Antibody variants against a DUF4145 domain-containing protein

A glutamate stands out at this site, an acidic side chain on a helix it shares with isoleucine, valine and alanine. The target is a bacterial DUF4145 domain-containing protein, and the binder is an antibody Fv. Every structure and outcome here reflects a computed view of the interface, not a measurement.

Target sequence: MDKEFLKEAVDCFEIGANRAAIIMTWILAMDHLFAYILAHKLTDFNEALSKDKGVKISSVFQRDDFSEIKETKFIELCRAAGIISNDVRKILDQKLGTRNSCAHPSGVTVNKSKVIDFIEDLVANIILKFPV

Starting design: VH: EVQLVQSGAEVKKPGSSVKVSCKASGGILSDYSISWVRQAPGQGLEWMGGINLKYGLLNYAQKFQGRVTITADESTSTAYMELSSLRSEDTAVYYCARQGVQTQSGFSWGQGTLVTVSS VL: NFMLTQPHSVSESPGKTVTISCTRSSGSIGRYYLYWYQQRPGSAPTTVIYRGNERASGVPDRFSGSIDSSSNSASLTISGLKTEDEADYYCQSYGVVFVRGVFGGGTKLTVL

In silico complex, binder last:
Amino acid sequence: MDKEFLKEAVDCFEIGANRAAIIMTWILAMDHLFAYILAHKLTDFNEALSKDKGVKISSVFQRDDFSEIKETKFIELCRAAGIISNDVRKILDQKLGTRNSCAHPSGVTVNKSKVIDFIEDLVANIILKFPV
Amino acid sequence: EVQLVQSGAEVKKPGSSVKVSCKASGGILSDYSISWVRQAPGQGLEWMGGINLKYGLLNYAQKFQGRVTITADESTSTAYMELSSLRSEDTAVYYCARQGVQTQSGFSWGQGTLVTVSS
Amino acid sequence: NFMLTQPHSVSESPGKTVTISCTRSSGSIGRYYLYWYQQRPGSAPTTVIYRGNERASGVPDRFSGSIDSSSNSASLTISGLKTEDEADYYCQSYGVVFVRGVFGGGTKLTVL
Repeated sequence: MDKEFLKEAVDCFEIGANRAAIIMTWILAMDHLFAYILAHKLTDFNEALSKDKGVKISSVFQRDDFSEIKETKFIELCRAAGIISNDVRKILDQKLGTRNSCAHPSGVTVNKSKVIDFIEDLVANIILKFPV
Repeated sequence: EVQLVQSGAEVKKPGSSVKVSCKASGGILSDYSISWVRQAPGQGLEWMGGINLKYGLLNYAQKFQGRVTITADESTSTAYMELSSLRSEDTAVYYCARQGVQTQSGFSWGQGTLVTVSS
Repeated sequence: NFMLTQPHSVSESPGKTVTISCTRSSGSIGRYYLYWYQQRPGSAPTTVIYRGNERASGVPDRFSGSIDSSSNSASLTISGLKTEDEADYYCQSYGVVFVRGVFGGGTKLTVL
């Protein structure tokens, strides 16, 4: 699943669909981190989640429950739970900003070098660092 | 265990081309990225370029752009590097090296191929 | 486009500790994984440290790697120096997906 989805993101990049490649890579990284938490860090994540008063749910049991948590809050909870380092948190915050800019129809032009760095950063720091 | 076995030493004249092979005898190339690295006598390691067979991606160092061609044949588990318009400064040992895409545990190196460019 | 800068040479006595630096010229040192290779004369390089601080199989625990974000550098530290540690050491930044590699200039370690 991760392999096929990453190939689609790279295929988008190869044909010059730069914003699509960034968006797909972000989705892959988030989905991977959800799977990692469900498999290996669920207790730690739910402990941090239960202490946060800004989110309507108090625990996660399945993949779809993560949709109840805004992405910025999700990243904060991962750091608070000790699942990701502060360096990984900074990378995710920066990449979320880039993803949001790319999701706008009138959004920023993204050059090839920036797409390469985006894909490489998320693969190295999320996909490969947190094996499911 | 994967071994990388390179083709033998070559002596070339200026202006010609050389093609070095690198065969992976113990594994599937598609799970790896393959790089070519050279080292001139008494000098440091210099990355030339590489190929990721899983995603069909190529990248060449700017210094070699236009002179180097990296290819692979998955059916024979062999990667190739061709360097054209040879000069005496291209005299070096040429290494192939691989790194697993998933493991990212550093290069595993071929034995090296000496290419001597002399008139 | 960035460079990795290493000292040209370092020397130290047996039993002592040496640190070899690797400084990235632009962009974050943490952007790509950082590797250290050892090369003895006449031989291909071998991996010592991968992913910034992981020792390769068979490498003694007196070898360690670290990343310092504030100085934008990596370090290879060798404690309890032995004469067999005398070699050239290279750092490398490497992107495995797009196969983007940069080597430092290399450091000759002399054990006196």

Binder residues carry H: or L: for the heavy or light chain, and unprefixed residues belong to the target. Numbering is sequential along each chain, not by an antibody scheme. Each step is compared with the parent sequence, the best design so far. Initially that is the starting design, which cannot be placed reliably on the target.

1. With H:p.Gln104Met + L:p.Val97Gly, predicted binding deteriorates versus the parent sequence. CDR-H3 trades an amide for a hydrophobic thioether, while CDR-L3 loses a branched side chain. Neither design has a trustworthy pose, so contacts cannot explain the result, and the pair is dropped.

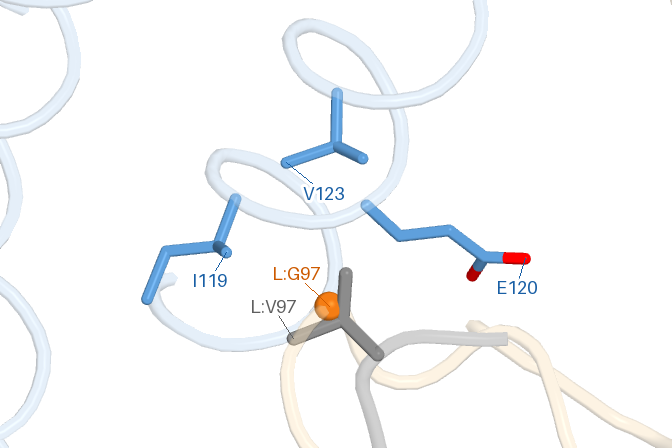
L:p.Val97Gly is shown with Ile119, Glu120 and Val123, the old side chain in gray, the new residue in orange and the target in blue. The close-ups each come from a single predicted structure, whose polar contacts are dashed; some don't hold up in repeat predictions, and the text doesn't count them.

2. When it comes to L:p.Gly95Ser + L:p.Val96Gly, modelled binding gets worse. These replacements effectively move a glycine one place along CDR-L3, which could change where the loop bends. The placement stays uncertain, and neither is kept.

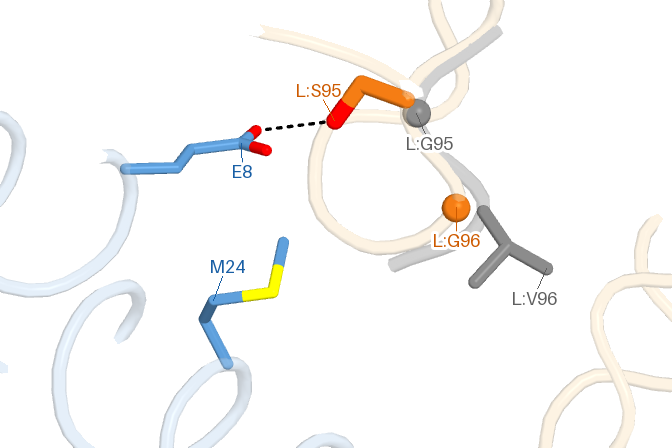
L:p.Gly95Ser + L:p.Val96Gly is shown with Glu8 and Met24, the old binder laid onto the new pose.

3. The predicted grip of the L:p.Arg31Asn + L:p.Val97Lys variant loosens. A positive charge leaves CDR-L1, and another takes the place of a small hydrophobic residue in CDR-L3. I can assign no target partner to either, and the parent sequence stands.

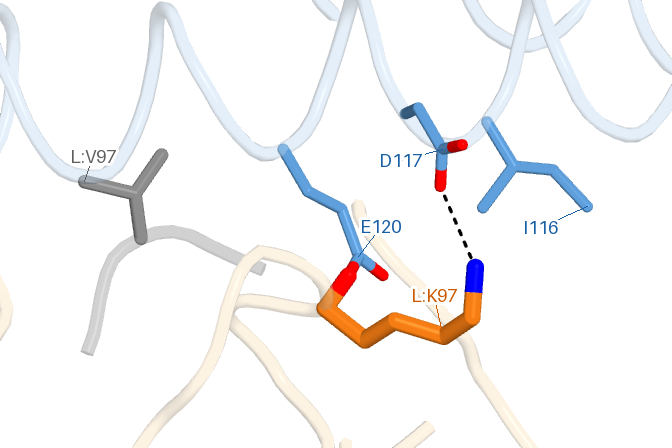
L:p.Val97Lys appears with Ile116, Asp117 and Glu120, the old binder superposed on the new pose.

4. For H:p.Tyr55Glu + L:p.Phe98Asn, the computed verdict is detrimental. CDR-H2 and CDR-L3 each give up an aromatic ring for a smaller polar group. Losing surface that could be buried is a plausible cost, though only a guess without a settled pose. Both rings stay.

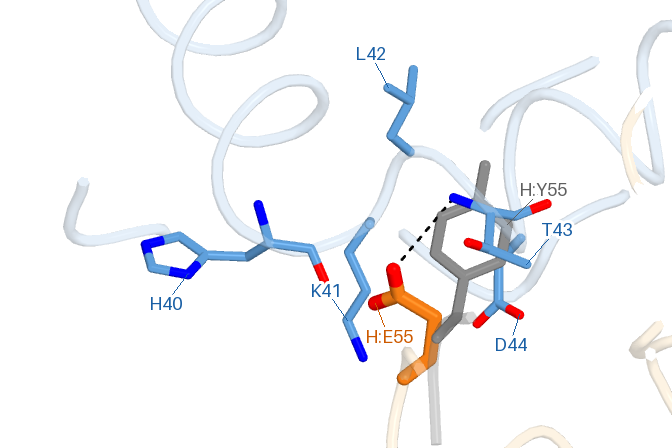
H:p.Tyr55Glu appears with the stretch from His40 to Asp44, the old binder laid onto the new pose.

5. Carrying H:p.Lys54Glu + L:p.Val97Arg, the binder is expected to attach less firmly. One replacement reverses a charge in CDR-H2, and the other puts a long cation in CDR-L3. The geometry remains unresolved, and both are discarded.

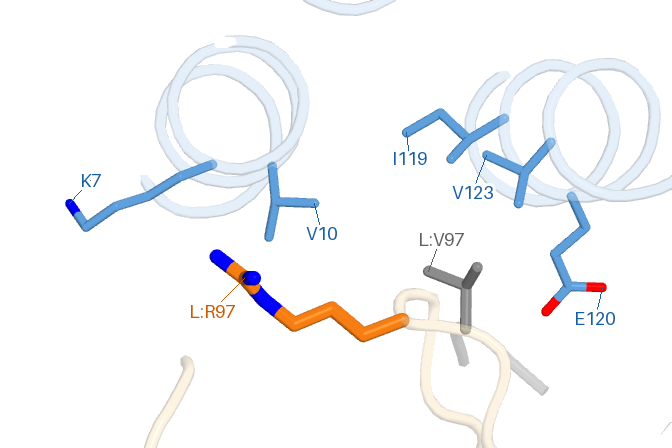
L:p.Val97Arg is drawn with Lys7, Val10, Ile119, Glu120 and Val123.

6. With L:p.Val97Lys alone, predicted binding deteriorates. This isolates one half of step 3 and shows that the lysine is unfavorable by itself in this background. There are no dependable contacts to read, but I infer that the position prefers a compact, uncharged side chain. The valine stays.

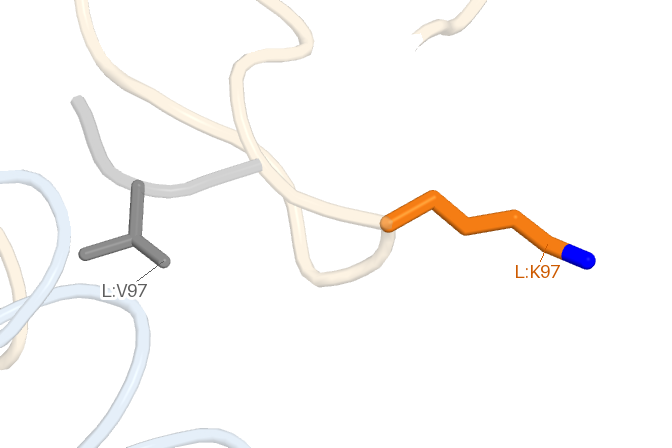
L:p.Val97Lys is shown with the old binder laid onto the new pose and no target residue near enough to draw.

7. Now, with H:p.Lys54Tyr + H:p.Tyr55Phe, modelled binding gets far better. The Fv takes a well-defined position, with H:Tyr54 against Lys3 and H:Phe55 against Leu6. Removing a positive charge near Lys3 probably helps, and a ring can lie along that lysine's aliphatic stem. Phenylalanine, lacking tyrosine's hydroxyl, should also suit the leucine. The credit cannot be divided, and both replacements enter the parent sequence.

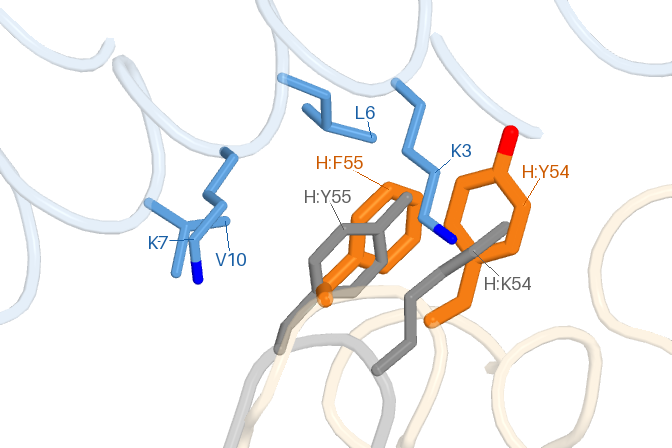
H:p.Lys54Tyr + H:p.Tyr55Phe is shown with Lys3, Leu6, Lys7 and Val10.

8. The predicted grip of the L:p.Tyr32Lys + L:p.Gly95Leu variant tightens. In CDR-L1, L:Tyr32 hydrogen-bonds to Asp117 and rests on Glu120, whereas the lysine forms salt bridges with Asp117 and Asp121, despite approaching the target's Lys95. L:Gly95 only grazes Glu120, while the leucine packs against Ile116. The pose also shifts: H:Tyr54 reaches Leu128, H:Phe55 reaches Ile127 and L:Tyr33 hydrogen-bonds to Asp117, as L:Val97 leaves Ile119 and L:Arg100 leaves Ile116. Charge pairing, added packing and the repositioning may all contribute. Both replacements are carried forward.

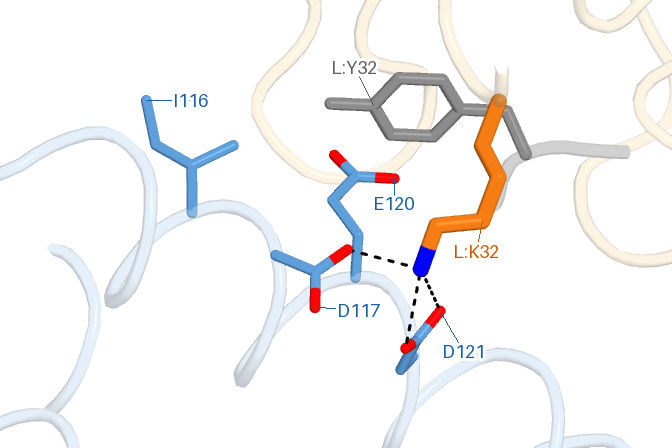
L:p.Tyr32Lys is drawn with Ile116, Asp117, Glu120 and Asp121.

9. For L:p.Phe98Glu + L:p.Arg100Lys, the computed verdict is unfavorable. L:Phe98 spreads over Val10, Phe13, Ile116, Ile119 and Glu120, and its backbone hydrogen-bonds to Glu120. The glutamate retains only the packing with Phe13 and Glu120, and it sets one carboxylate beside another. Either residue at L:100 pairs with Glu14, so I suspect the lost ring and the repulsion. Contacts gained elsewhere, including H:Leu57 with Leu6, do not rescue the pair, and it is dropped.

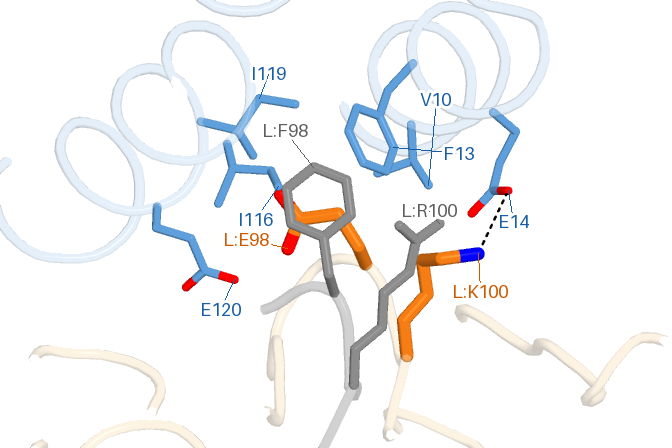
L:p.Phe98Glu + L:p.Arg100Lys appears with Val10, Phe13, Glu14, Ile116, Ile119 and Glu120.

10. Carrying L:p.Lys32Tyr + L:p.Val97Lys, the binder is expected to attach far less firmly. In the parent sequence, L:Lys32 pairs with Asp117 and Asp121, while L:Val97 lies against Glu120 and Val123 and bonds to Glu120 through its backbone. The variant can no longer be placed with confidence. A poorly tolerated lysine at L:97 would agree with step 6, but the reversion at L:32 may share the blame. Neither is kept.

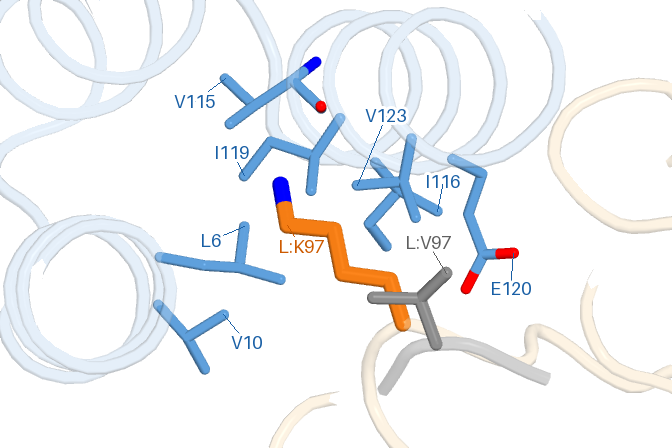
L:p.Val97Lys is laid onto the earlier design's pose, among residues including Leu6, Ile119, Glu120 and Val123.

11. With H:p.Gly56Pro + L:p.Val97Thr, predicted binding deteriorates sharply. Threonine keeps the valine's backbone bond and its contact with Val123, and trades packing on Glu120 for a side-chain hydrogen bond. Next door, however, L:Phe98 loses its backbone bond to Glu120. At H:56, a glancing contact with Lys7 becomes one with Lys3. These modest changes hardly explain so large a drop, though proline may strain CDR-H2 or the hydroxyl may disturb the bonding around Glu120. The parent sequence stands.

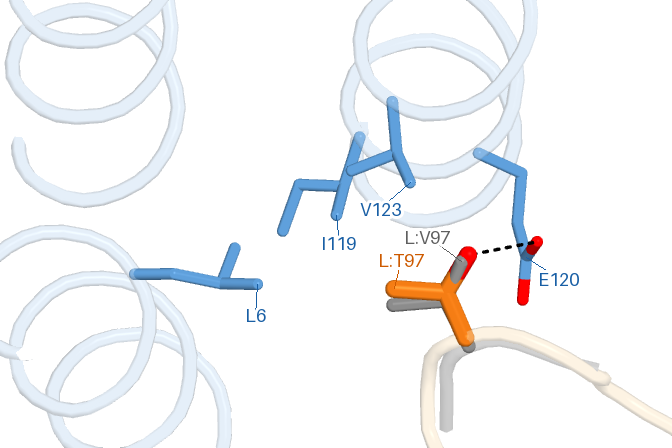
L:p.Val97Thr is shown with Leu6, Ile119, Glu120 and Val123.

12. When it comes to H:p.Gly56Asp + H:p.Gln104Met, modelled binding gets better. H:Gln104 merely brushes Glu120 and Ala124, whereas methionine settles against Ala124 and Leu128, a natural match for a flexible nonpolar chain. H:Gly56 grazes Lys7, and the aspartate has no consistent partner. Meanwhile L:Lys32 exchanges its Asp121 bridge for a hydrogen bond and packing with Asn125, coming near Lys129; L:Tyr33 lets go of Asp117, and L:Leu95 of Ile116. Methionine is the tempting explanation, but it also appears in the losing pair of step 1, so its companion or the background evidently matters. Both replacements are kept.

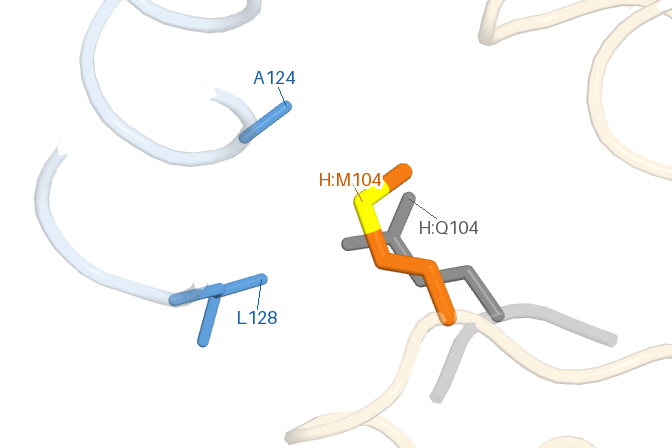
H:p.Gln104Met appears with Ala124 and Leu128, the old binder superposed on the new pose.

13. The predicted grip of the H:p.Phe55Met + L:p.Phe98Leu variant loosens. H:Phe55 covers Met1, Leu6, Val123 and Leu128; methionine loses Met1 and Leu128 but adds Ile127. Leucine at L:98 preserves most of the ring's contacts and the backbone bond, swapping packing on Glu120 for Val10. H:Met104 comes away from Ala124 and Leu128, although H:Gln102 meets Leu128 and L:Lys32 regains its bridges to Asp117 and Asp121. I infer that shape matters as well as hydrophobicity for at least one ring. Both phenylalanines stay.

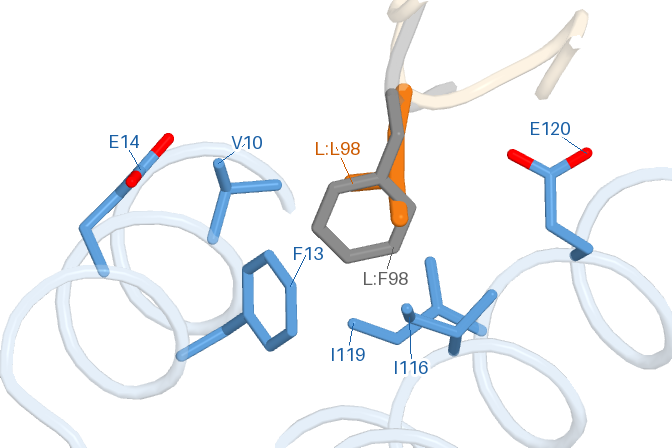
L:p.Phe98Leu is drawn with Val10, Phe13, Glu14, Ile116, Ile119 and Glu120.

14. For H:p.Leu29Phe, the computed verdict is beneficial. Neither side chain at this CDR-H1 position makes lasting contact with the target, and the new packing is elsewhere, between L:Tyr33 and Ala124. The gain belongs to this replacement, but its mechanism is presumably indirect, perhaps firmer packing beneath the heavy-chain loops. It joins the parent sequence.

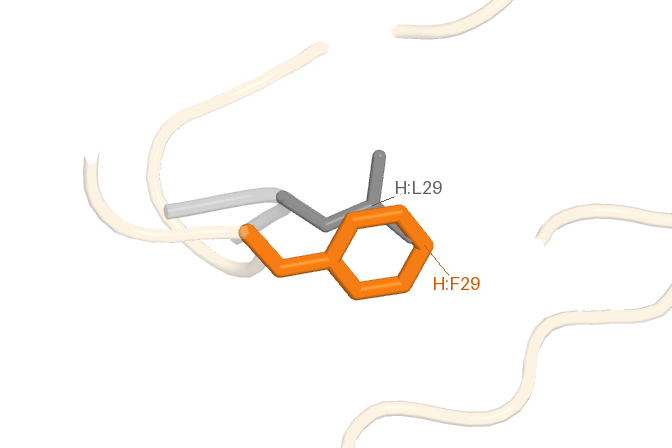
H:p.Leu29Phe is shown with no target residue close enough to draw.

15. Carrying H:p.Leu57Ile + L:p.Arg100Asp, the binder is expected to attach much less firmly. At H:57, a faint contact moves from Lys7 to Val10. L:Arg100 skims Phe13 and Ile116, while the aspartate finds no stable partner. H:Asp56 loses its packing against Lys7 and L:Tyr33 its bond to the Glu120 backbone, though L:Phe98 gains Val10. The direct contacts seem too slight to explain the fall. An acid may be unwelcome near Glu14, the arginine's earlier partner, but the isoleucine cannot be cleared. Both are rejected.

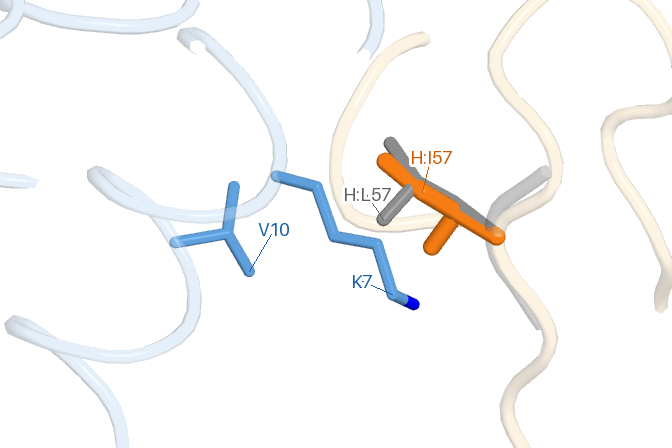
H:p.Leu57Ile appears with Lys7 and Val10.

The best design in the series is that of step 14, with a confidently modelled interface and far better predicted binding than the start. It carries H:p.Leu29Phe + H:p.Lys54Tyr + H:p.Tyr55Phe + H:p.Gly56Asp + H:p.Gln104Met + L:p.Tyr32Lys + L:p.Gly95Leu.

Final design: VH: EVQLVQSGAEVKKPGSSVKVSCKASGGIFSDYSISWVRQAPGQGLEWMGGINLYFDLLNYAQKFQGRVTITADESTSTAYMELSSLRSEDTAVYYCARQGVQTMSGFSWGQGTLVTVSS VL: NFMLTQPHSVSESPGKTVTISCTRSSGSIGRKYLYWYQQRPGSAPTTVIYRGNERASGVPDRFSGSIDSSSNSASLTISGLKTEDEADYYCQSYLVVFVRGVFGGGTKLTVL

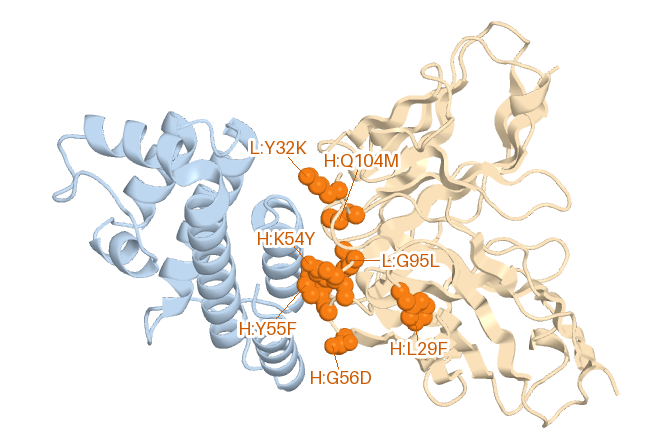
The whole final complex is shown with the target in pale blue, the binder in pale orange and the side chains that differ from the start as orange spheres.

The predictions favor a binder that holds the site's central glutamate, Glu120, with backbone hydrogen bonds and covers the nonpolar surface around it. L:Val96, L:Val97 and L:Phe98 supply those bonds, with L:Leu95 packed alongside and L:Tyr33 bonding to Asp121 and the Glu120 backbone. They favor a compact hydrophobic residue at L:97, against Leu6, Ile119 and Val123, and an aromatic ring at L:98, over Phe13, Ile116 and Ile119.

In the heavy chain, they favor rings at H:54, beside Lys3, and at H:55, among Met1, Leu6, Val123 and Leu128. Nonpolar H:Val101 and H:Met104 close around Leu128 while H:Gln102 bonds to its backbone, and phenylalanine at H:29 helps from outside the interface. Lysine at L:32 is retained, but its salt bridges do not persist and seem dispensable.

The predictions argue against lysine at L:97. On the weaker evidence of paired replacements, they also discourage glycine, arginine or threonine there, giving up the rings at H:55 and L:98, proline at H:56, and acidic side chains at L:98 or L:100.